Side-chain substitutions in a minibinder against a ThiS family protein

Target, a ThiS family protein from Micrococcales: MSVRYFAAARAATGVEQEDVILDGQLSSGATREQFIELLVSLHPEVPAGEPPLSRVLPQCSFLVDGVALTDSTVAPGNRVDVLPPFAGG

Starting minibinder, 91 residues: SKGAERKAKRLINELLGEPIAFRDPSTEELKAFALEYAEREGDEILIKAVKGATSPNDIIVALVGKAARAENLEELREIIKGVRKIMKRLQ

The site combines hydrophobic strand residues of the target, including F6, L63 and L83, with loops around G66 and F86. The binder covers it mainly with helix 1 (I12, L16, I20) and helix 4 (N57, I60, V61, V64, R69), while binder E5 and K9 form salt bridges with target R79 and E16, respectively. Every structure and verdict here reflects a computer model's picture of the interface, not an experiment. Each candidate is made from and compared with the current lead, initially the starting design.

Binder R69, on helix 4, rests against target G66 and hydrogen-bonds to its backbone. What does R69Q do?

Prediction: It is expected to hurt, and the starting design stays. The binder cannot be placed reliably, so its new contacts are unknown. Glutamine may be too short to reach the loop as arginine does.

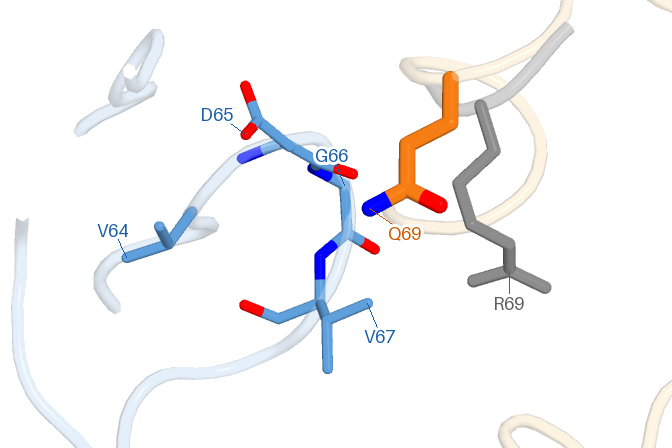
R69Q overlaid on the earlier pose, with the old side chain in gray, the new one in orange and target V64, D65, G66 and V67 in blue. Each close-up shows one of several predicted models, with close polar atoms joined by dashes; the description keeps to bonds found in a majority of the models.

Binder I60 touches target F86, and R69 meets the target's G66 loop. How does I60H/R69L fare?

Prediction: The pair is predicted to be damaging and is dropped. No dependable pose emerges. A more polar neighbor for target F86 or the loss of arginine's hydrogen bond could be responsible.

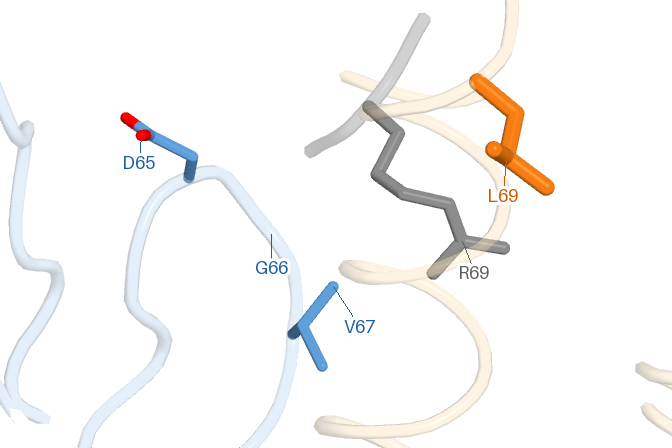
R69L overlaid on the earlier pose, beside target D65, G66 and V67.

On helix 1, binder K9 pairs with the opposite charge of target E16. What follows from K9Y?

Prediction: The modelled interface improves greatly, making this the current lead. Y9 lies against target R4, Y5, F6 and E16 and hydrogen-bonds to the Y5 backbone. Binder N13 gains a hydrogen bond to the backbone of target A7, though binder L16 leaves target L83. Close packing along the strand, anchored to its backbone, probably outweighs the lost salt bridge.

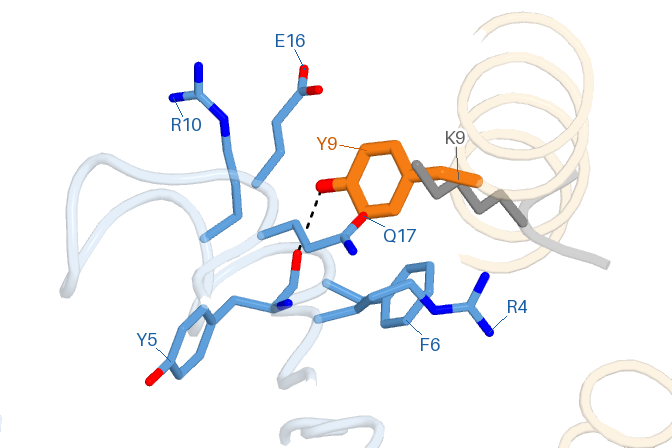
K9Y among target R4, Y5, F6, R10, E16 and Q17.

Binder loop residue F22 grazes target F86 and A87, while binder R69 leans on target G66. What is the effect of F22K/R69Y?

Prediction: The modelled interface deteriorates sharply, so the lead is unchanged. K22 has no lasting contact, and Y69 meets target D65 and G66. Binder I20 reaches target A87, but binder V61 loses target L83. That lost hydrophobic contact may matter, although neither substitution can be singled out.

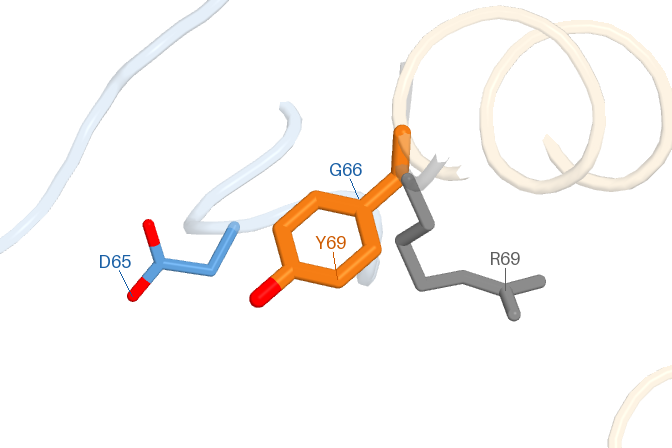
R69Y beside target D65 and G66.

Binder N13 touches target F6 and bonds to the A7 backbone, and binder N57 bonds to the backbone of target F86. What happens with N13Y/N57F?

Prediction: This is expected to hurt badly and is not kept. The model finds no trustworthy arrangement. Both amides give way to bulky rings, which plausibly sacrifices backbone hydrogen bonds and crowds the interface.

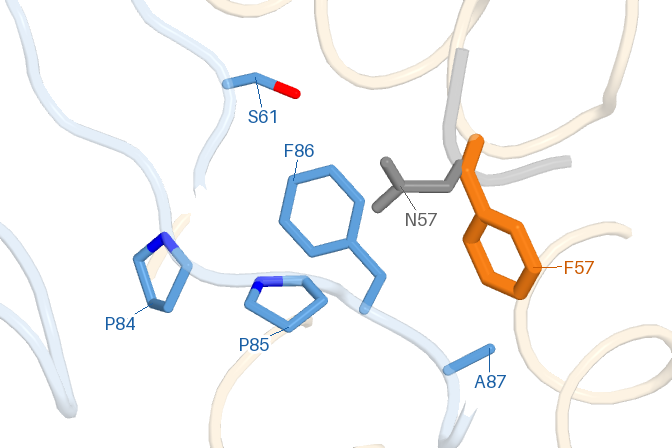
N57F near target S61, P84, P85, F86 and A87.

Binder Y9 lies along target R4, Y5, F6 and E16, bonded to the Y5 backbone. How does Y9R compare?

Prediction: It is predicted to be highly damaging, and Y9 stays. R9 still touches target F6 but bonds to the E16 backbone instead. The pose shifts, and binder N13 loses target F6 and A7. The bond to target Y5 may have been helping to keep helix 1 aligned.

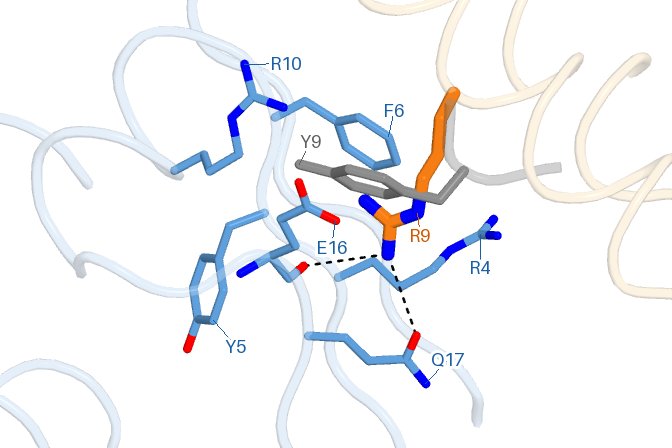
Y9R among target R4, Y5, F6, R10, E16 and Q17.

Binder L16, on helix 1, contacts the rings of target F6 and F86. What does L16V change?

Prediction: The substitution is predicted to be advantageous and joins K9Y in the current lead. V16 keeps both rings and adds target P84. A shorter hydrophobic side chain may let the helix settle more snugly.

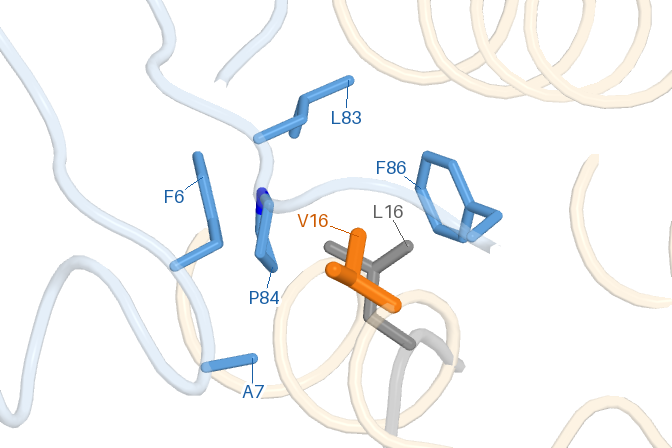
L16V with target F6, A7, L83, P84 and F86.

Neither binder A21 on helix 1 nor D58 on helix 4 consistently touches the target. What comes of A21D/D58E?

Prediction: The modelled interface deteriorates markedly, and the pair is discarded. The new residues also lack stable target contacts, while binder Y9 loses its packing against target Y5. The contacts do not explain so large an effect.

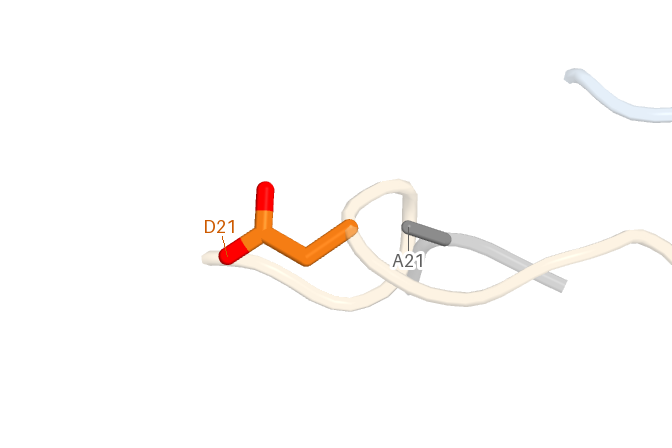
A21D with the old binder overlaid on the new pose and no target residue near enough to draw.

Binder V16 sits among target F6, P84 and F86. How does V16F perform?

Prediction: It is expected to hurt considerably, so V16 remains. F16 makes no persistent target contact. Binder M87 picks up target F86, but binder Y9 no longer packs against target R4 and Y5. The ring is probably too large for a space that suits valine better than leucine.

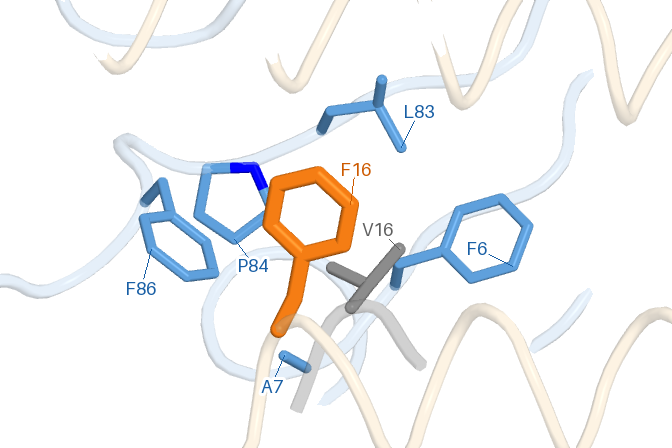
V16F with target F6, A7, L83, P84 and F86.

Binder N57, on helix 4, hydrogen-bonds to the backbone of target F86. What does N57W do?

Prediction: Tryptophan is predicted to be severely damaging and is not adopted. The binder's placement becomes uncertain. With nothing else changed, this suggests that the position needs a small polar group able to approach the target backbone.

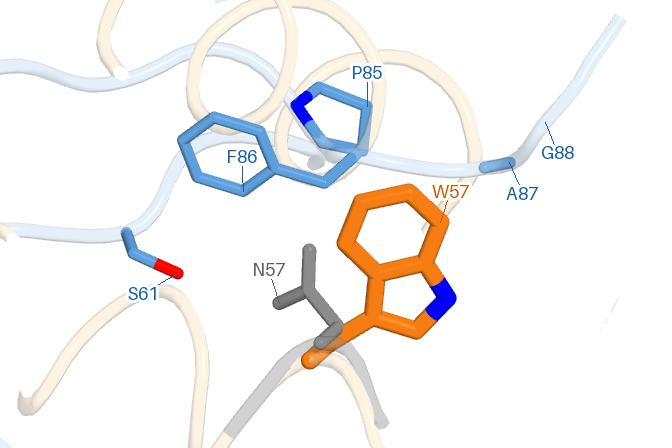
N57W overlaid on the earlier pose, near target S61, P85, F86, A87 and G88.

Binder P19 in helix 1 and D24 in the following loop have no regular partners on the target. What is the result of P19L/D24P?

Prediction: The pair is expected to help, and both enter the current lead. L19 meets target F86, and P24 meets target A87. Binder I20, P56 and V64 also gain contacts with target P84, A87 and L63, respectively. Removing a helical proline and stiffening the loop could both extend the hydrophobic surface, but their contributions cannot be separated.

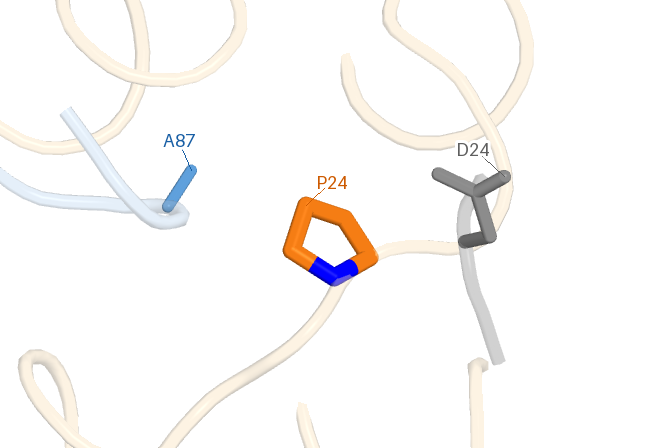
D24P beside target A87, with the old binder overlaid on the new pose.

Binder N13 now simply rests on target F6. How does N13Q fare?

Prediction: It is predicted to be tolerated, with too little difference to replace the lead. Q13 touches the same ring, so there seems to be room for a longer amide but no benefit from it.

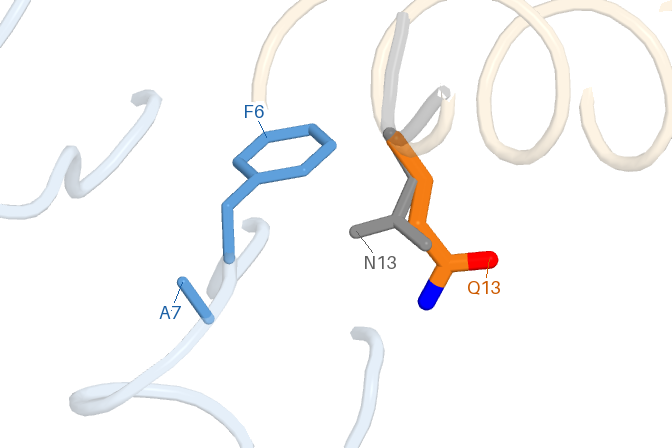
N13Q beside target F6 and A7.

Binder N57 bonds to the backbone of target F86, and binder G65 only brushes target L63 and G66. What happens with N57V/G65H?

Prediction: The modelled interface deteriorates substantially, and the lead stands. V57 touches target F86 without the hydrogen bond. H65 contacts target L63 and G66 and bonds to the G66 backbone, and binder Y9 reaches target R10. However, binder P24 and P56 lose target A87, and binder V61 loses target L83. Removing asparagine is a plausible cause, though the added histidine may also displace helix 4.

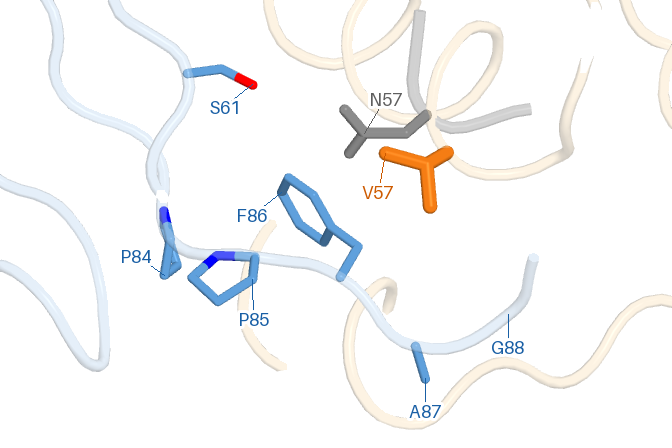
N57V near target S61 and P84 through G88.

Binder I20 lies against target P84 and F86, and binder P56 against target A87. What is the effect of I20L/P56A?

Prediction: The modelled interface holds about level, and the lead is retained. L20 keeps the same partners, while A56 only skims target A87. Leucine appears to stand in for isoleucine, and the proline contact may be minor.

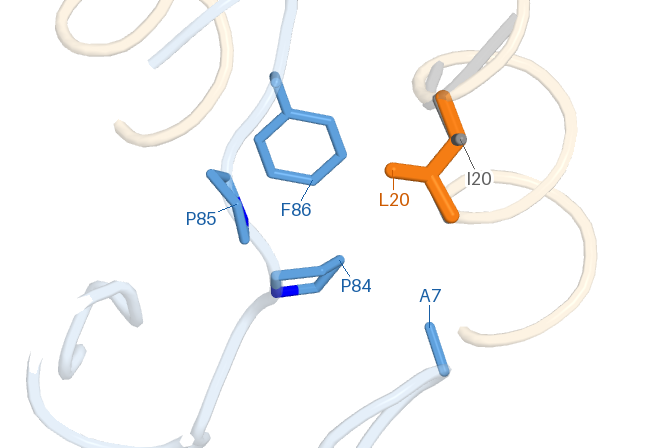
I20L with target A7, P84, P85 and F86.

Binder N13 presents a neutral amide to target F6. What does N13E bring?

Prediction: The change is expected to be neutral and is not carried forward. E13 keeps target F6 and forms a salt bridge with R10 on a target helix, but it also sits near the negative target E16. Attraction and repulsion may roughly cancel.

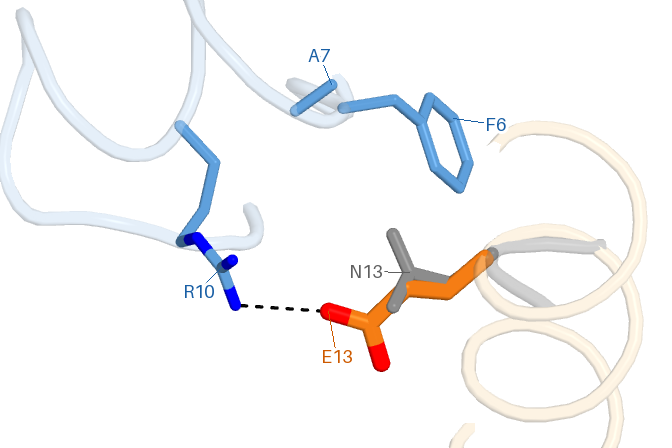
N13E beside target F6, A7 and R10.

Binder E5, on helix 1, now makes only glancing contact with target R79. How does E5Y compare?

Prediction: Tyrosine is predicted to be tolerated without a clear gain, so E5 stays. The new side chain hydrogen-bonds to target S2 and touches target R4, Q17 and R79. These additions may count for little because they lie at the rim of the site.

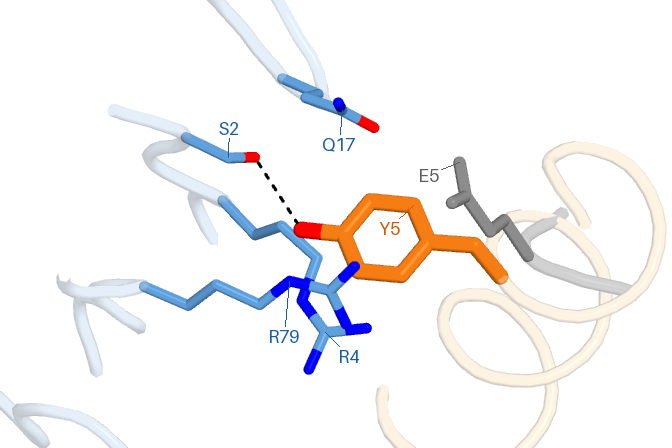
E5Y among target S2, R4, Q17 and R79.

Binder I60 presses against target F86 from helix 4. What follows from I60V?

Prediction: The modelled interface is essentially unchanged, and the lead keeps I60. Valine still reaches target F86, suggesting that either branched hydrophobic residue can serve.

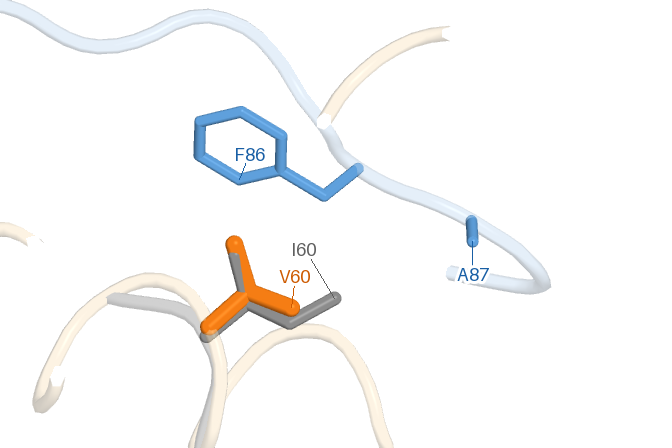
I60V beside target F86 and A87.

Binder Y9 contacts target R4, F6 and E16 and bonds to the Y5 backbone. What does Y9K do in the current lead?

Prediction: Lysine is predicted to be tolerated, though Y9 is kept. K9 now lies against target R4 and F6, bonds to the Y5 backbone and forms a salt bridge with E16. Binder N13 also gains a hydrogen bond to target E16. Lysine lacks this packing and backbone bond in the starting design, so the intervening substitutions may position it to do tyrosine's job.

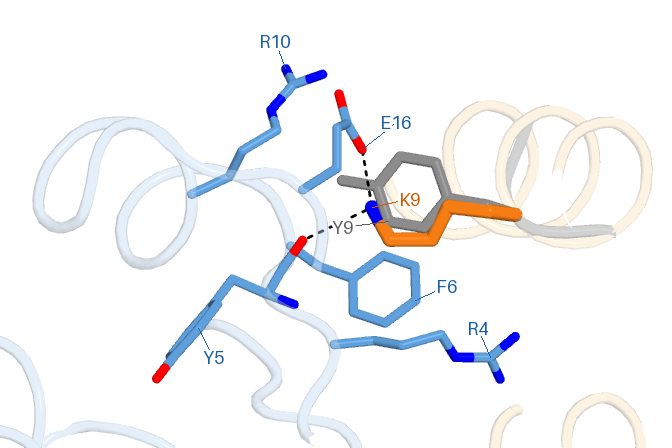
Y9K among target R4, Y5, F6, R10 and E16.

Binder L19 touches target F86, whose backbone bonds to binder N57. What comes of L19E/N57I?

Prediction: The pair is expected to hurt greatly and is set aside. No reliable pose is available to inspect. Isoleucine cannot make asparagine's side-chain hydrogen bond, and glutamate would put a charge beside a hydrophobic ring, so either could contribute.

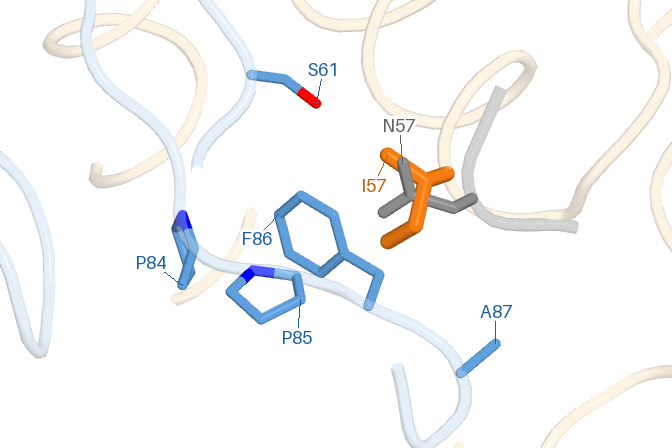
N57I overlaid on the earlier pose, near target S61, P84, P85, F86 and A87.

The best design overall carries K9Y/L16V/P19L/D24P. Its interface is modelled with confidence and is predicted to be far better than that of the starting design.

Final sequence: SKGAERKAYRLINELVGELIAFRPPSTEELKAFALEYAEREGDEILIKAVKGATSPNDIIVALVGKAARAENLEELREIIKGVRKIMKRLQ

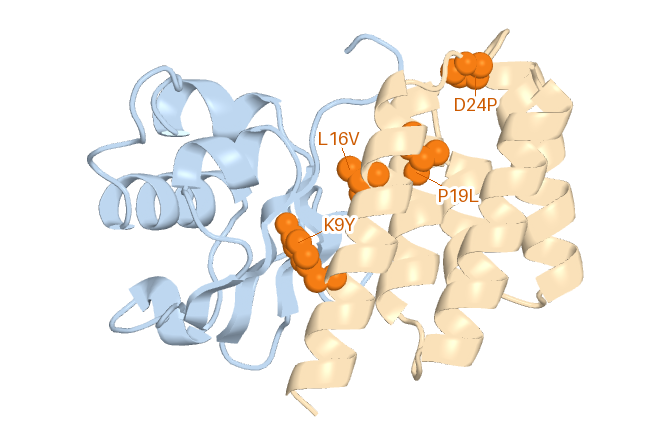
The final complex, with the target in pale blue, the binder in pale orange and side chains that differ from the start as orange spheres.

The predictions favor a binder that covers target F6 and the P84 to A87 loop with aliphatic side chains. Binder I12 and V16 meet target F6, while binder V16, L19, I20, I60 and V61 surround target F86. Binder V61 and V64 cover target L63 and L83. Position 16 does best with compact valine, and L19 is favored together with P24, which reaches target A87. Conservative hydrophobic changes appear acceptable at binder positions 20 and 60, and there is some freedom at 5 and 13.

Hydrogen bonds to the target backbone frame this patch. The models favor asparagine at binder position 57 for target F86, arginine at 69 for target G66, and a residue at 9 that lies along the strand and bonds to target Y5, either tyrosine or, in the final setting, lysine. They disfavor large rings at binder positions 16 and 57, arginine at 9 and glutamine at 69. Every candidate that replaces N57 or R69 fares worse, although most also carry a second substitution. Even positions without target contacts call for care, as A21D/D58E shows.